# Designing a minibinder against an alpha-1,3-mannosyl-glycoprotein 4-beta-N-acetylglucosaminyltransferase B-like protein

The target is alpha-1,3-mannosyl-glycoprotein 4-beta-N-acetylglucosaminyltransferase B-like, from Amniota.

Target sequence: MLHKPHVNPPAKVTTSLRIFQDYTLEKVYEGIDCFWAFSPVAGDYILFTFSQPLKAEGYLFRSGNMEHPGDKLYNTTVEVLPAVETELLKDAIGQGDKVNYQTTKDGYLKIGTFDNGIAEDIISPSVGKIQAIRLSIHSNSSVWALLSEIFIKTS

Starting binder sequence: MKSIKERFVEKALEVLREKAPEVEIDEDAEKKLVEYRPSPDFLNYMYENKDYAIQIMIIKNDDGSKSAKVRLIYGRKTYDATLTEEDLQ

This is the structural model for those sequences.
């Protein structure tokens, strides 16, 4: 439907995962090949830091593929970092904007979770512009981690 | 006297050589495996070269017994096995 023409927004990608050979995050982010890494441990992450703050409307992350369907991400949350704003934002935050998302200790909003290898949802307009998306892994895994598709929808 | 983890590693390599005869696993692969412990319950042994990669994950189960999940990657093909303490006999 939208898969071939979609281009994800420019981002720097970083991870604590031990990447297998040259199956890098850049490849899956660009739609060229998969990302593939050794078994994650609790506290591992994948981080997409955007070149400039952007308004994201939704996301899809798919883990595992047909050749390796069991190499999924488990117990993994999708989190976004709201863009840092001026003193005016500090005042607006104090005005009681009712965002239902839980906040992490380091200021990320938990906007979703992987279920059966897929994390897909819209992002509430109340989030505003974001500086980063993070996939946070909360448990050790006995399987490897493979990301096969990344789709970040902007406007 | 070999520890249980050393016995799991030896058995794991034996099984992989049998399952993947077309892969020329290094004769001294046991000495090349790098050990790391991501948690109290998981102990990993890993080795990678340009042709293949091996992961042997020794898992401490809830009942105190140990098992191992063994994987060899050759190209995009995987060879998997699960070992229990009975397999070490």
């Amino acid at each position: 439907m939208l898969h071939k023409p979609h281009v994800n927004p420019p981002a720097k990608v970083t991870t604590s995962l031990r990447i297998f050979q040259d199956y890098t995050l850049e490849k899956v982010y660009e739609g060229i090949d998969c990302f593939w890494a050794f078994s994650p441990v609790a506290g591992d992450y994948i981080l997409f830091t955007f070149s400039q703050p952007l308004k994201a409307e939704g996301y899809l992350f798919r883990s595992g593929n047909m050749e390796h369907p069991g190499d999924k991400l488990y117990n993994t949350t999708v989190e976004v970092l709201p863009a840092v704003e001026t003193e005016l934002l500090k005042d607006a935050i104090g005005q009681g904007d009712k965002v239902n998302y839980q906040t992490t200790k380091d200021g990320y909003l938990k906007i979703g979770t992987f279920d059966n290898g897929i994390a897909e949802d819209i992002i509430s307009p109340s989030v505003g512009k974001i500086q980063a998306i993070r996939l946070s892994i909360h448990s050790n895994s006995s399987v490897w981690a493979l990301l096969s598709e990344i789709f970040i929808k902007t406007s | 006297m070999k520890s249980i983890k050393e016995r799991f590693v030896e058995k794991a390599l034996e099984v992989l050589r049998e399952k993947a005869p077309e892969v020329e696993i290094d004769e001294d692969a046991e000495k090349k495996l790098v050990e790391y412990r991501p948690s109290p319950d998981f102990l990993n042994y890993m080795y990678e070269n340009k042709d293949y990669a091996i992961q042997i994950m020794i898992i401490k189960n809830d009942d105190g017994s140990k098992s191992a999940k063994v994987r060899l990657i050759y190209g995009r093909k995987t060879y998997d096995a699960t070992l229990t303490e009975e397999d070490l006999q």

All structures and binding changes here are computed predictions, not measurements.

## Trial 1: Pro38Ala and Glu48Ala

With alanine in place of both the binder's loop residue Pro38 and Glu48 on strand 2, the design is predicted to bind worse. Neither it nor the starting design docks reliably, so contacts cannot explain the difference. Both replacements are dropped.

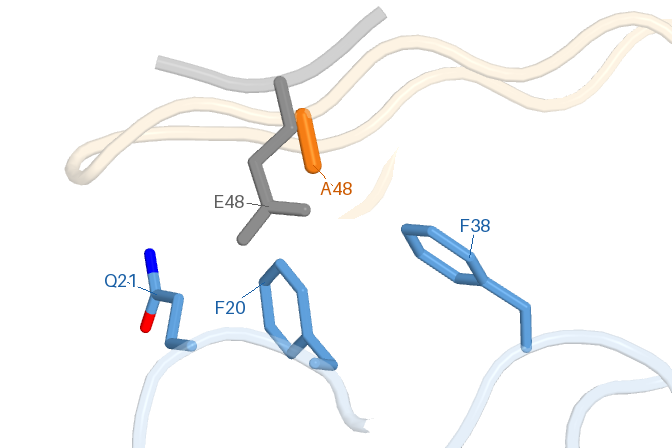
Alanine in place of Glu48 near target Phe20, Gln21 and Phe38, with the old side chain gray, the new one orange and target residues blue. Here and below, any dashes link polar atoms that lie close in one sampled model; the discussion ignores those that don't recur across predictions.

## Trial 2: Met46Tyr

Tyrosine in place of Met46, on strand 2, is predicted to boost binding greatly. A defined pose emerges, with Tyr46 against the target's Phe38. A rigid aromatic ring plausibly suits that neighbor better than flexible methionine. This becomes the best design so far.

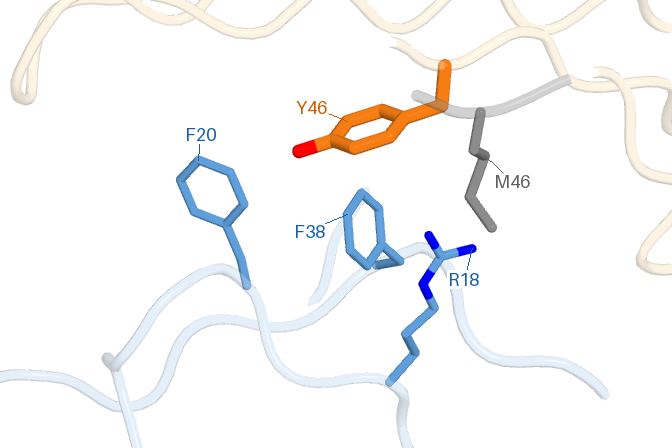
Tyrosine in place of Met46, with target Arg18, Phe20 and Phe38.

## Trial 3: Ala53Asn and Lys69Leu

Asparagine in place of Ala53 (strand 3) and leucine in place of Lys69 (strand 4) are predicted to diminish binding sharply. Ala53 grazed the target's Phe20, and Lys69 hydrogen-bonded to its Ser142, which leucine's side chain cannot do. The pose becomes uncertain, and either replacement could be responsible.

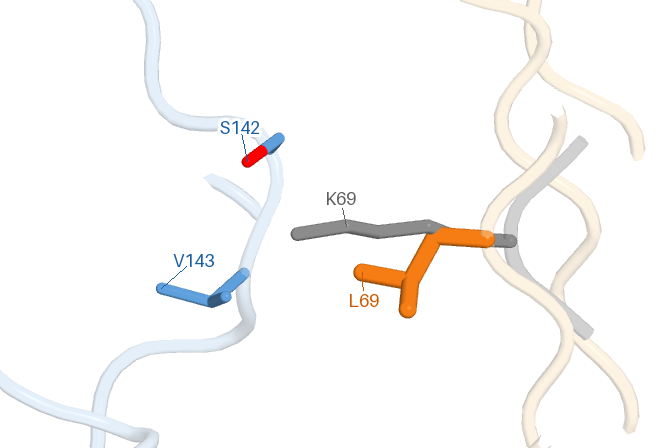
Leucine in place of Lys69, with target Ser142 and Val143.

## Trial 4: Tyr46Phe and Ile59Leu

With phenylalanine in place of Tyr46 and leucine in place of Ile59 (strand 3), the design is predicted to bind much worse. Tyr46 lay against the target's Phe38 and Ile59 brushed its Ser142, but now no reliable pose remains. The missing hydroxyl may matter, as may leucine's weaker preference for strands.

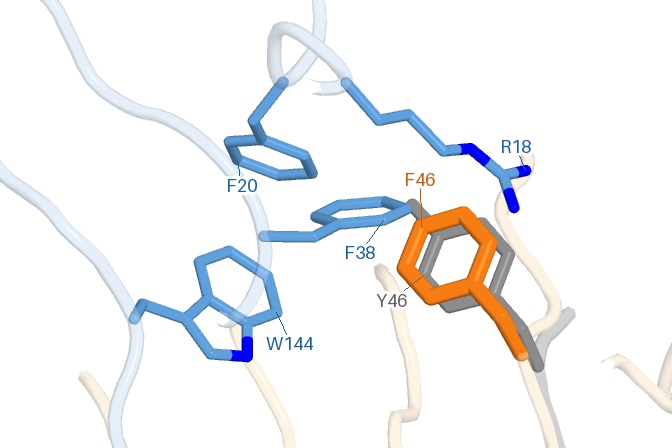
Phenylalanine in place of Tyr46, with target Arg18, Phe20, Phe38 and Trp144.

## Trial 5: Gln55Glu and Ile73Asn

Glutamate in place of Gln55 (strand 3) and asparagine in place of Ile73 (strand 4) are predicted to boost binding greatly. Gln55 simply rested on the target's Trp144. Glu55 forms a salt bridge with the target's Arg18, packs against its Phe38 and Trp144, and hydrogen-bonds to its Ser39 and Trp144. Asn73 keeps isoleucine's contacts with target Phe20 and Trp144 and adds Trp36.

A carboxylate suits this cluster of hydrogen-bond donors, although the trial cannot apportion credit and other contacts shift too. Both replacements enter the best design so far.

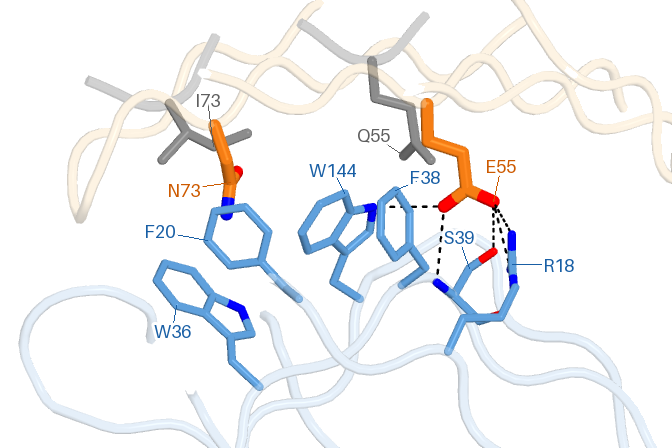
Glutamate in place of Gln55 and asparagine in place of Ile73, with target Arg18, Phe20, Trp36, Phe38, Ser39 and Trp144.

## Trial 6: Tyr46Met

Putting methionine back in place of Tyr46 is predicted to diminish binding severely. Both residues touch the target's Arg18 and Phe38, but the binder's Glu55 loses its salt bridge. Tyrosine may help hold that arginine in position, so Tyr46 stays.

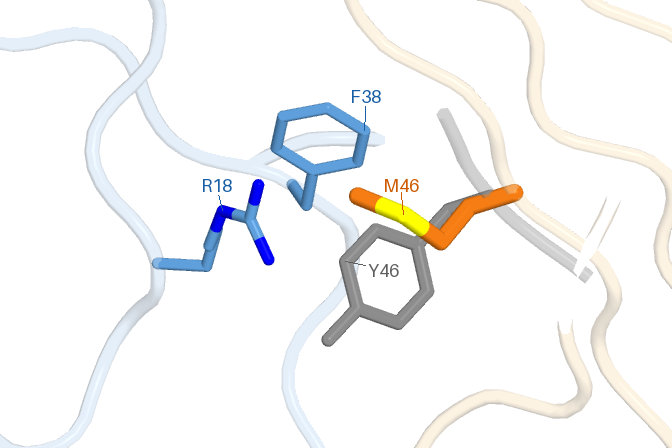
Methionine in place of Tyr46, with target Arg18 and Phe38.

## Trial 7: Pro38Leu and Tyr52Leu

With leucine in place of both Pro38 and Tyr52, each in a loop, the design is predicted to bind far worse. Pro38 nestled against the target's Val41 and Asn140, whereas Leu38 finds no lasting partner, and the binder's Ser39 loses its hydrogen bond to that asparagine. Leu52 only skims target Gln21, where tyrosine had no steady contact.

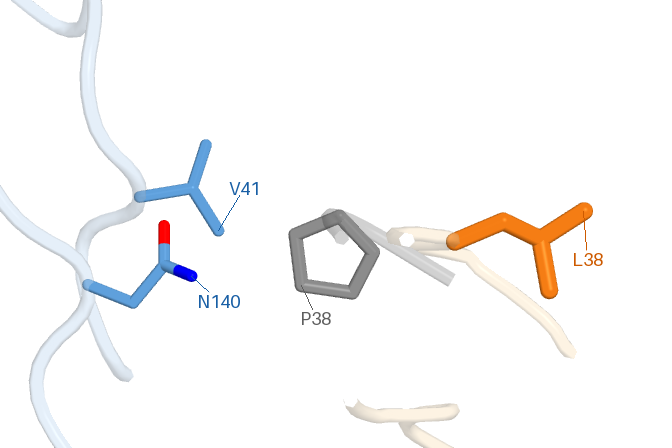
Leucine in place of Pro38, with target Val41 and Asn140.

## Trial 8: Asp51Ser

Serine in place of the loop residue Asp51 leaves predicted binding essentially unchanged. Either side chain only grazes the target's Gln21, suggesting that charge matters little here. Asp51 is retained.

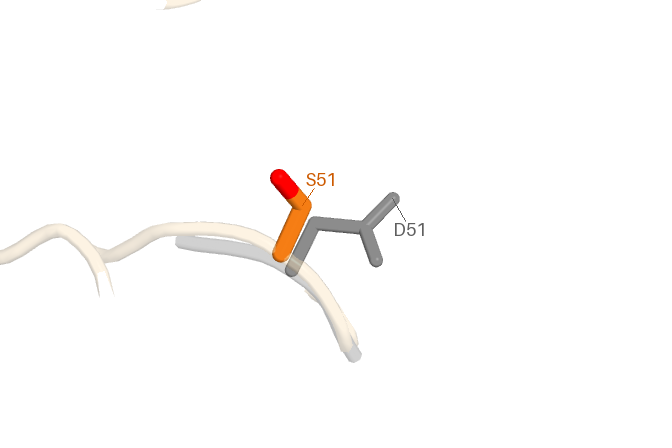
Serine in place of Asp51, with no target residue near enough to draw.

## Trial 9: Glu48Arg and Arg71Lys

Arginine in place of Glu48 and lysine in place of Arg71 (strand 4) are predicted to diminish binding greatly. Glu48 touched the target's Phe38 and hydrogen-bonded to its Gln21 backbone, while Arg71 paired with target Asp71 and lay on Trp144. The variant has no dependable pose. Reversing one charge or losing arginine's flat guanidinium group could account for this.

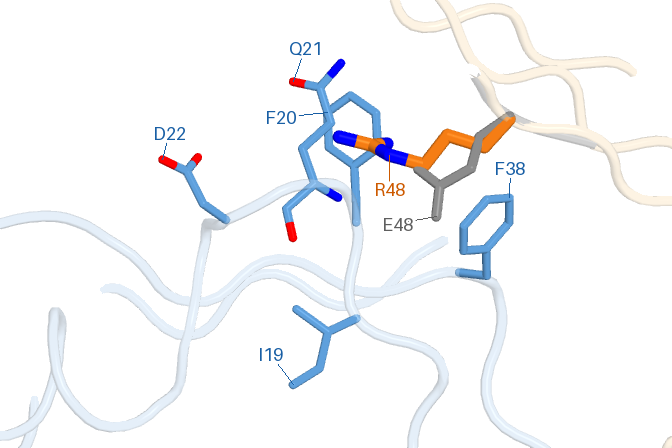
Arginine in place of Glu48, overlaid on the earlier design's pose, with target Ile19, Phe20, Gln21, Asp22 and Phe38.

## Trial 10: Tyr36Phe and Asn73Ala

With phenylalanine in place of Tyr36 (strand 1) and alanine in place of Asn73, the design is predicted to bind better. Phe36 preserves packing on the target's Arg18 and Val41. Ala73 still meets target Phe20 and Trp144 but gives up Trp36, and the binder's Met57 now reaches target Ser39. Shedding polar groups may make these positions easier to bury. Both replacements join the best design so far.

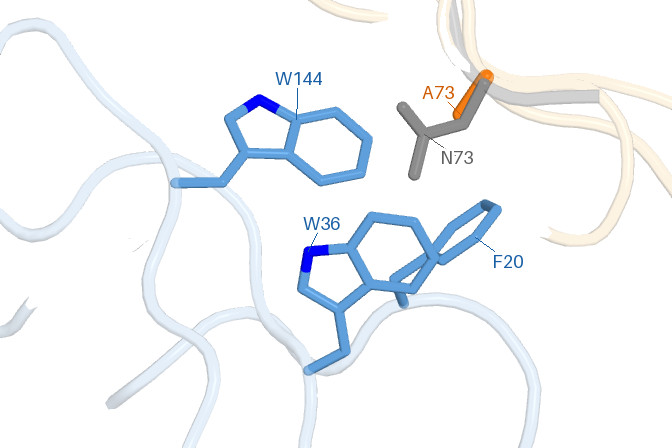
Alanine in place of Asn73, with target Phe20, Trp36 and Trp144.

## Trial 11: Glu48Ala and Arg71Tyr

Alanine in place of Glu48 and tyrosine in place of Arg71 are predicted to diminish binding steeply. Ala48 scarcely reaches the target's Phe38, where glutamate packed. Tyr71 keeps target Trp144 and adds Val143, but cannot form the salt bridge to target Asp71. The added packing apparently does not repay the losses.

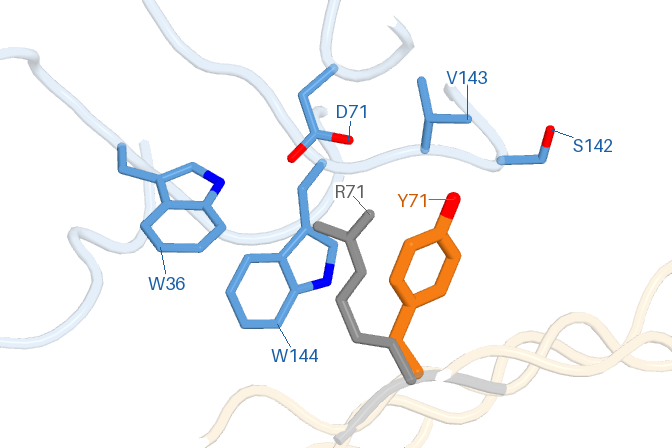
Tyrosine in place of Arg71, with target Trp36, Asp71, Ser142, Val143 and Trp144.

## Trial 12: Ala53Met and Arg76His

Given methionine in place of Ala53 and histidine in place of the loop residue Arg76, the design is predicted to bind much worse. The bulkier Met53 keeps the target's Phe20 but trades its Phe38 for Trp144. His76 retains contact with target Tyr23 and His68, yet loses the salt bridges to Asp33 and Glu67, as expected of a shorter, mostly neutral side chain.

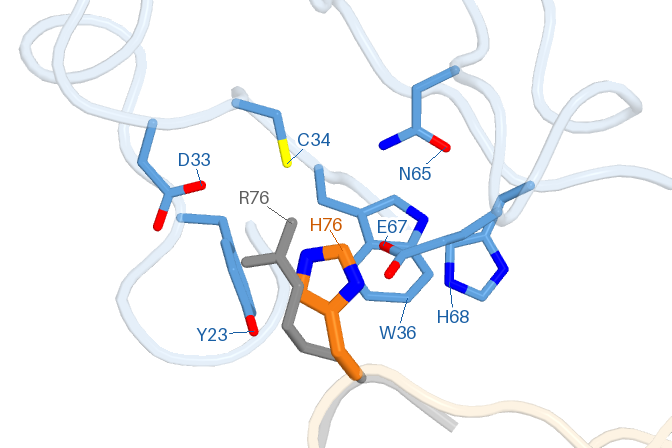
Histidine in place of Arg76, with target Tyr23, Asp33, Cys34, Trp36, Asn65, Glu67 and His68.

## Trial 13: Phe36Ser and Met57Asp

Serine in place of Phe36 and aspartate in place of Met57 (strand 3) are predicted to diminish binding. Ser36 lets go of the target's Arg18 and Val41. Asp57 still touches target Ser142 and swaps packing on target Ser39 for a hydrogen bond, which seemingly cannot offset the lost hydrophobic surface.

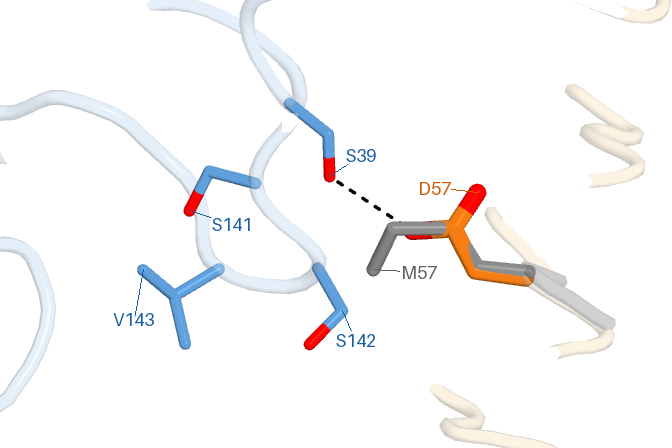
Aspartate in place of Met57, with target Ser39, Ser141, Ser142 and Val143.

## Trial 14: Ser39Thr and Arg76Met

With threonine in place of the binder's loop residue Ser39 and methionine in place of Arg76, the design is predicted to bind far worse. Thr39 preserves the hydrogen bond to the target's Asn140. Met76 packs broadly against target Tyr23, Trp36, Glu67 and His68 but forms no salt bridges. As with histidine, the missing charge is a likely cause, though not an isolated one.

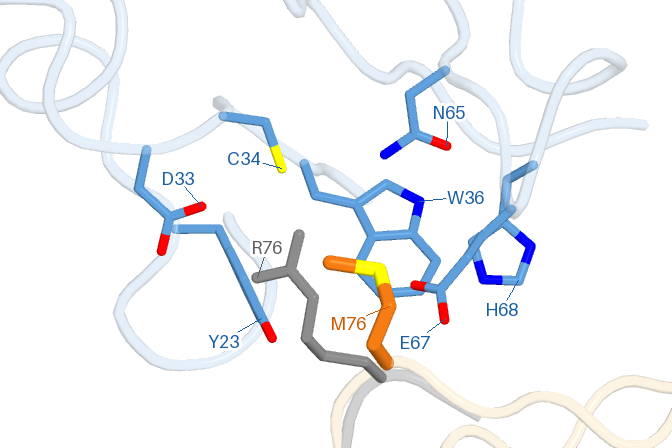
Methionine in place of Arg76, with target Tyr23, Asp33, Cys34, Trp36, Asn65, Glu67 and His68.

## Trial 15: Pro38Ser and Glu48Val

Serine in place of Pro38 and valine in place of Glu48 are predicted to diminish binding heavily. Val48 still meets the target's Phe38, but Ser38 abandons its Val41 and Asn140, and the binder's Glu55 loses its salt bridge. A looser loop might unsettle the wider interface.

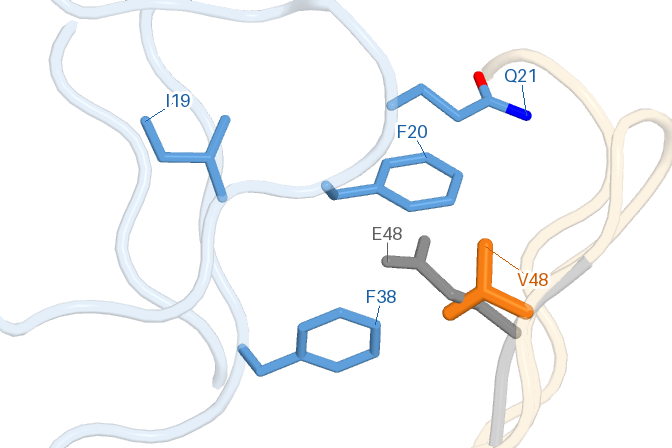
Valine in place of Glu48, with target Ile19, Phe20, Gln21 and Phe38.

## Trial 16: Phe42Val and Thr78Ile

With valine in place of Phe42 (strand 2) and isoleucine in place of Thr78 (strand 5), the design is predicted to bind worse. Phe42 covered the target's Asn140 and Ser141, while the smaller valine only brushes Asn140. Ile78 keeps threonine's contacts with target Trp36 and His68, making the lost ring the likelier cause.

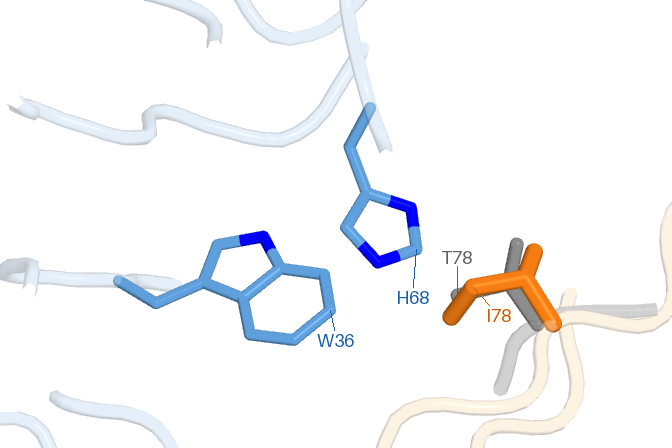
Isoleucine in place of Thr78, with target Trp36 and His68.

## Trial 17: Pro38His

Histidine in place of Pro38 is predicted to diminish binding. Like leucine and serine, it fails to hold the target's Val41 and Asn140, and the binder's Glu55 again parts from target Arg18. This lone replacement supports the inference that proline's compact, rigid ring positions the loop.

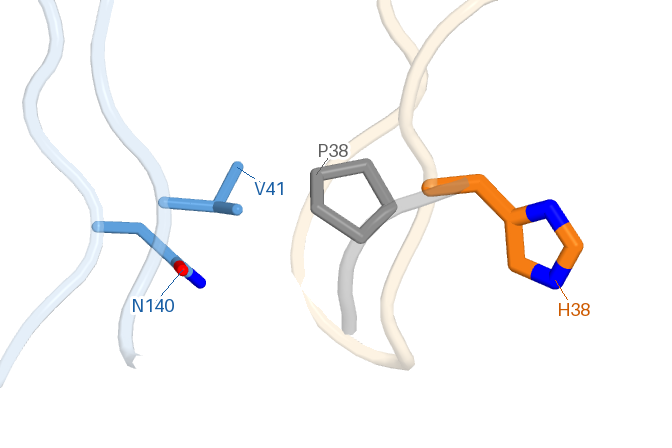
Histidine in place of Pro38, with target Val41 and Asn140.

## What the predictions favor

The best design overall comes from trial 10 and carries Phe36, Tyr46, Glu55 and Ala73. It has a confidently modelled interface and is predicted to bind far better than the start.

Final sequence: MKSIKERFVEKALEVLREKAPEVEIDEDAEKKLVEFRPSPDFLNYYYENKDYAIEIMIIKNDDGSKSAKVRLAYGRKTYDATLTEEDLQ

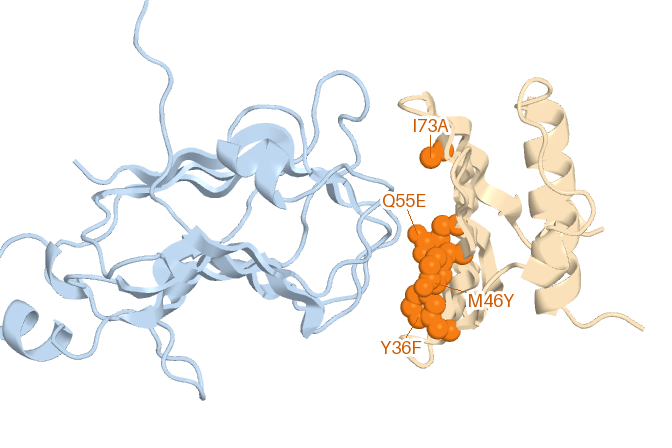
The final complex, with the target pale blue, the binder pale orange and side chains differing from the start as orange spheres.

The clearest preferences, supported by single replacements, are tyrosine at binder position 46, against the target's Arg18 and Phe38, and proline at 38, against its Val41 and Asn140.

Paired replacements support the rest less directly. The predictions favor glutamate at 55, facing target Arg18, Ser39 and Trp144, and arginines at 71 and 76, facing the target's acidic Asp71, Asp33 and Glu67. They also favor phenylalanines at 36 and 42, alanines at 53 and 73 beside target Phe20, and keeping Glu48 and Met57. Position 51 tolerates serine.

The changes to avoid, on these predictions, are replacing the binder's Tyr46 or Pro38, shrinking its interface aromatics, and trading salt bridges for extra packing.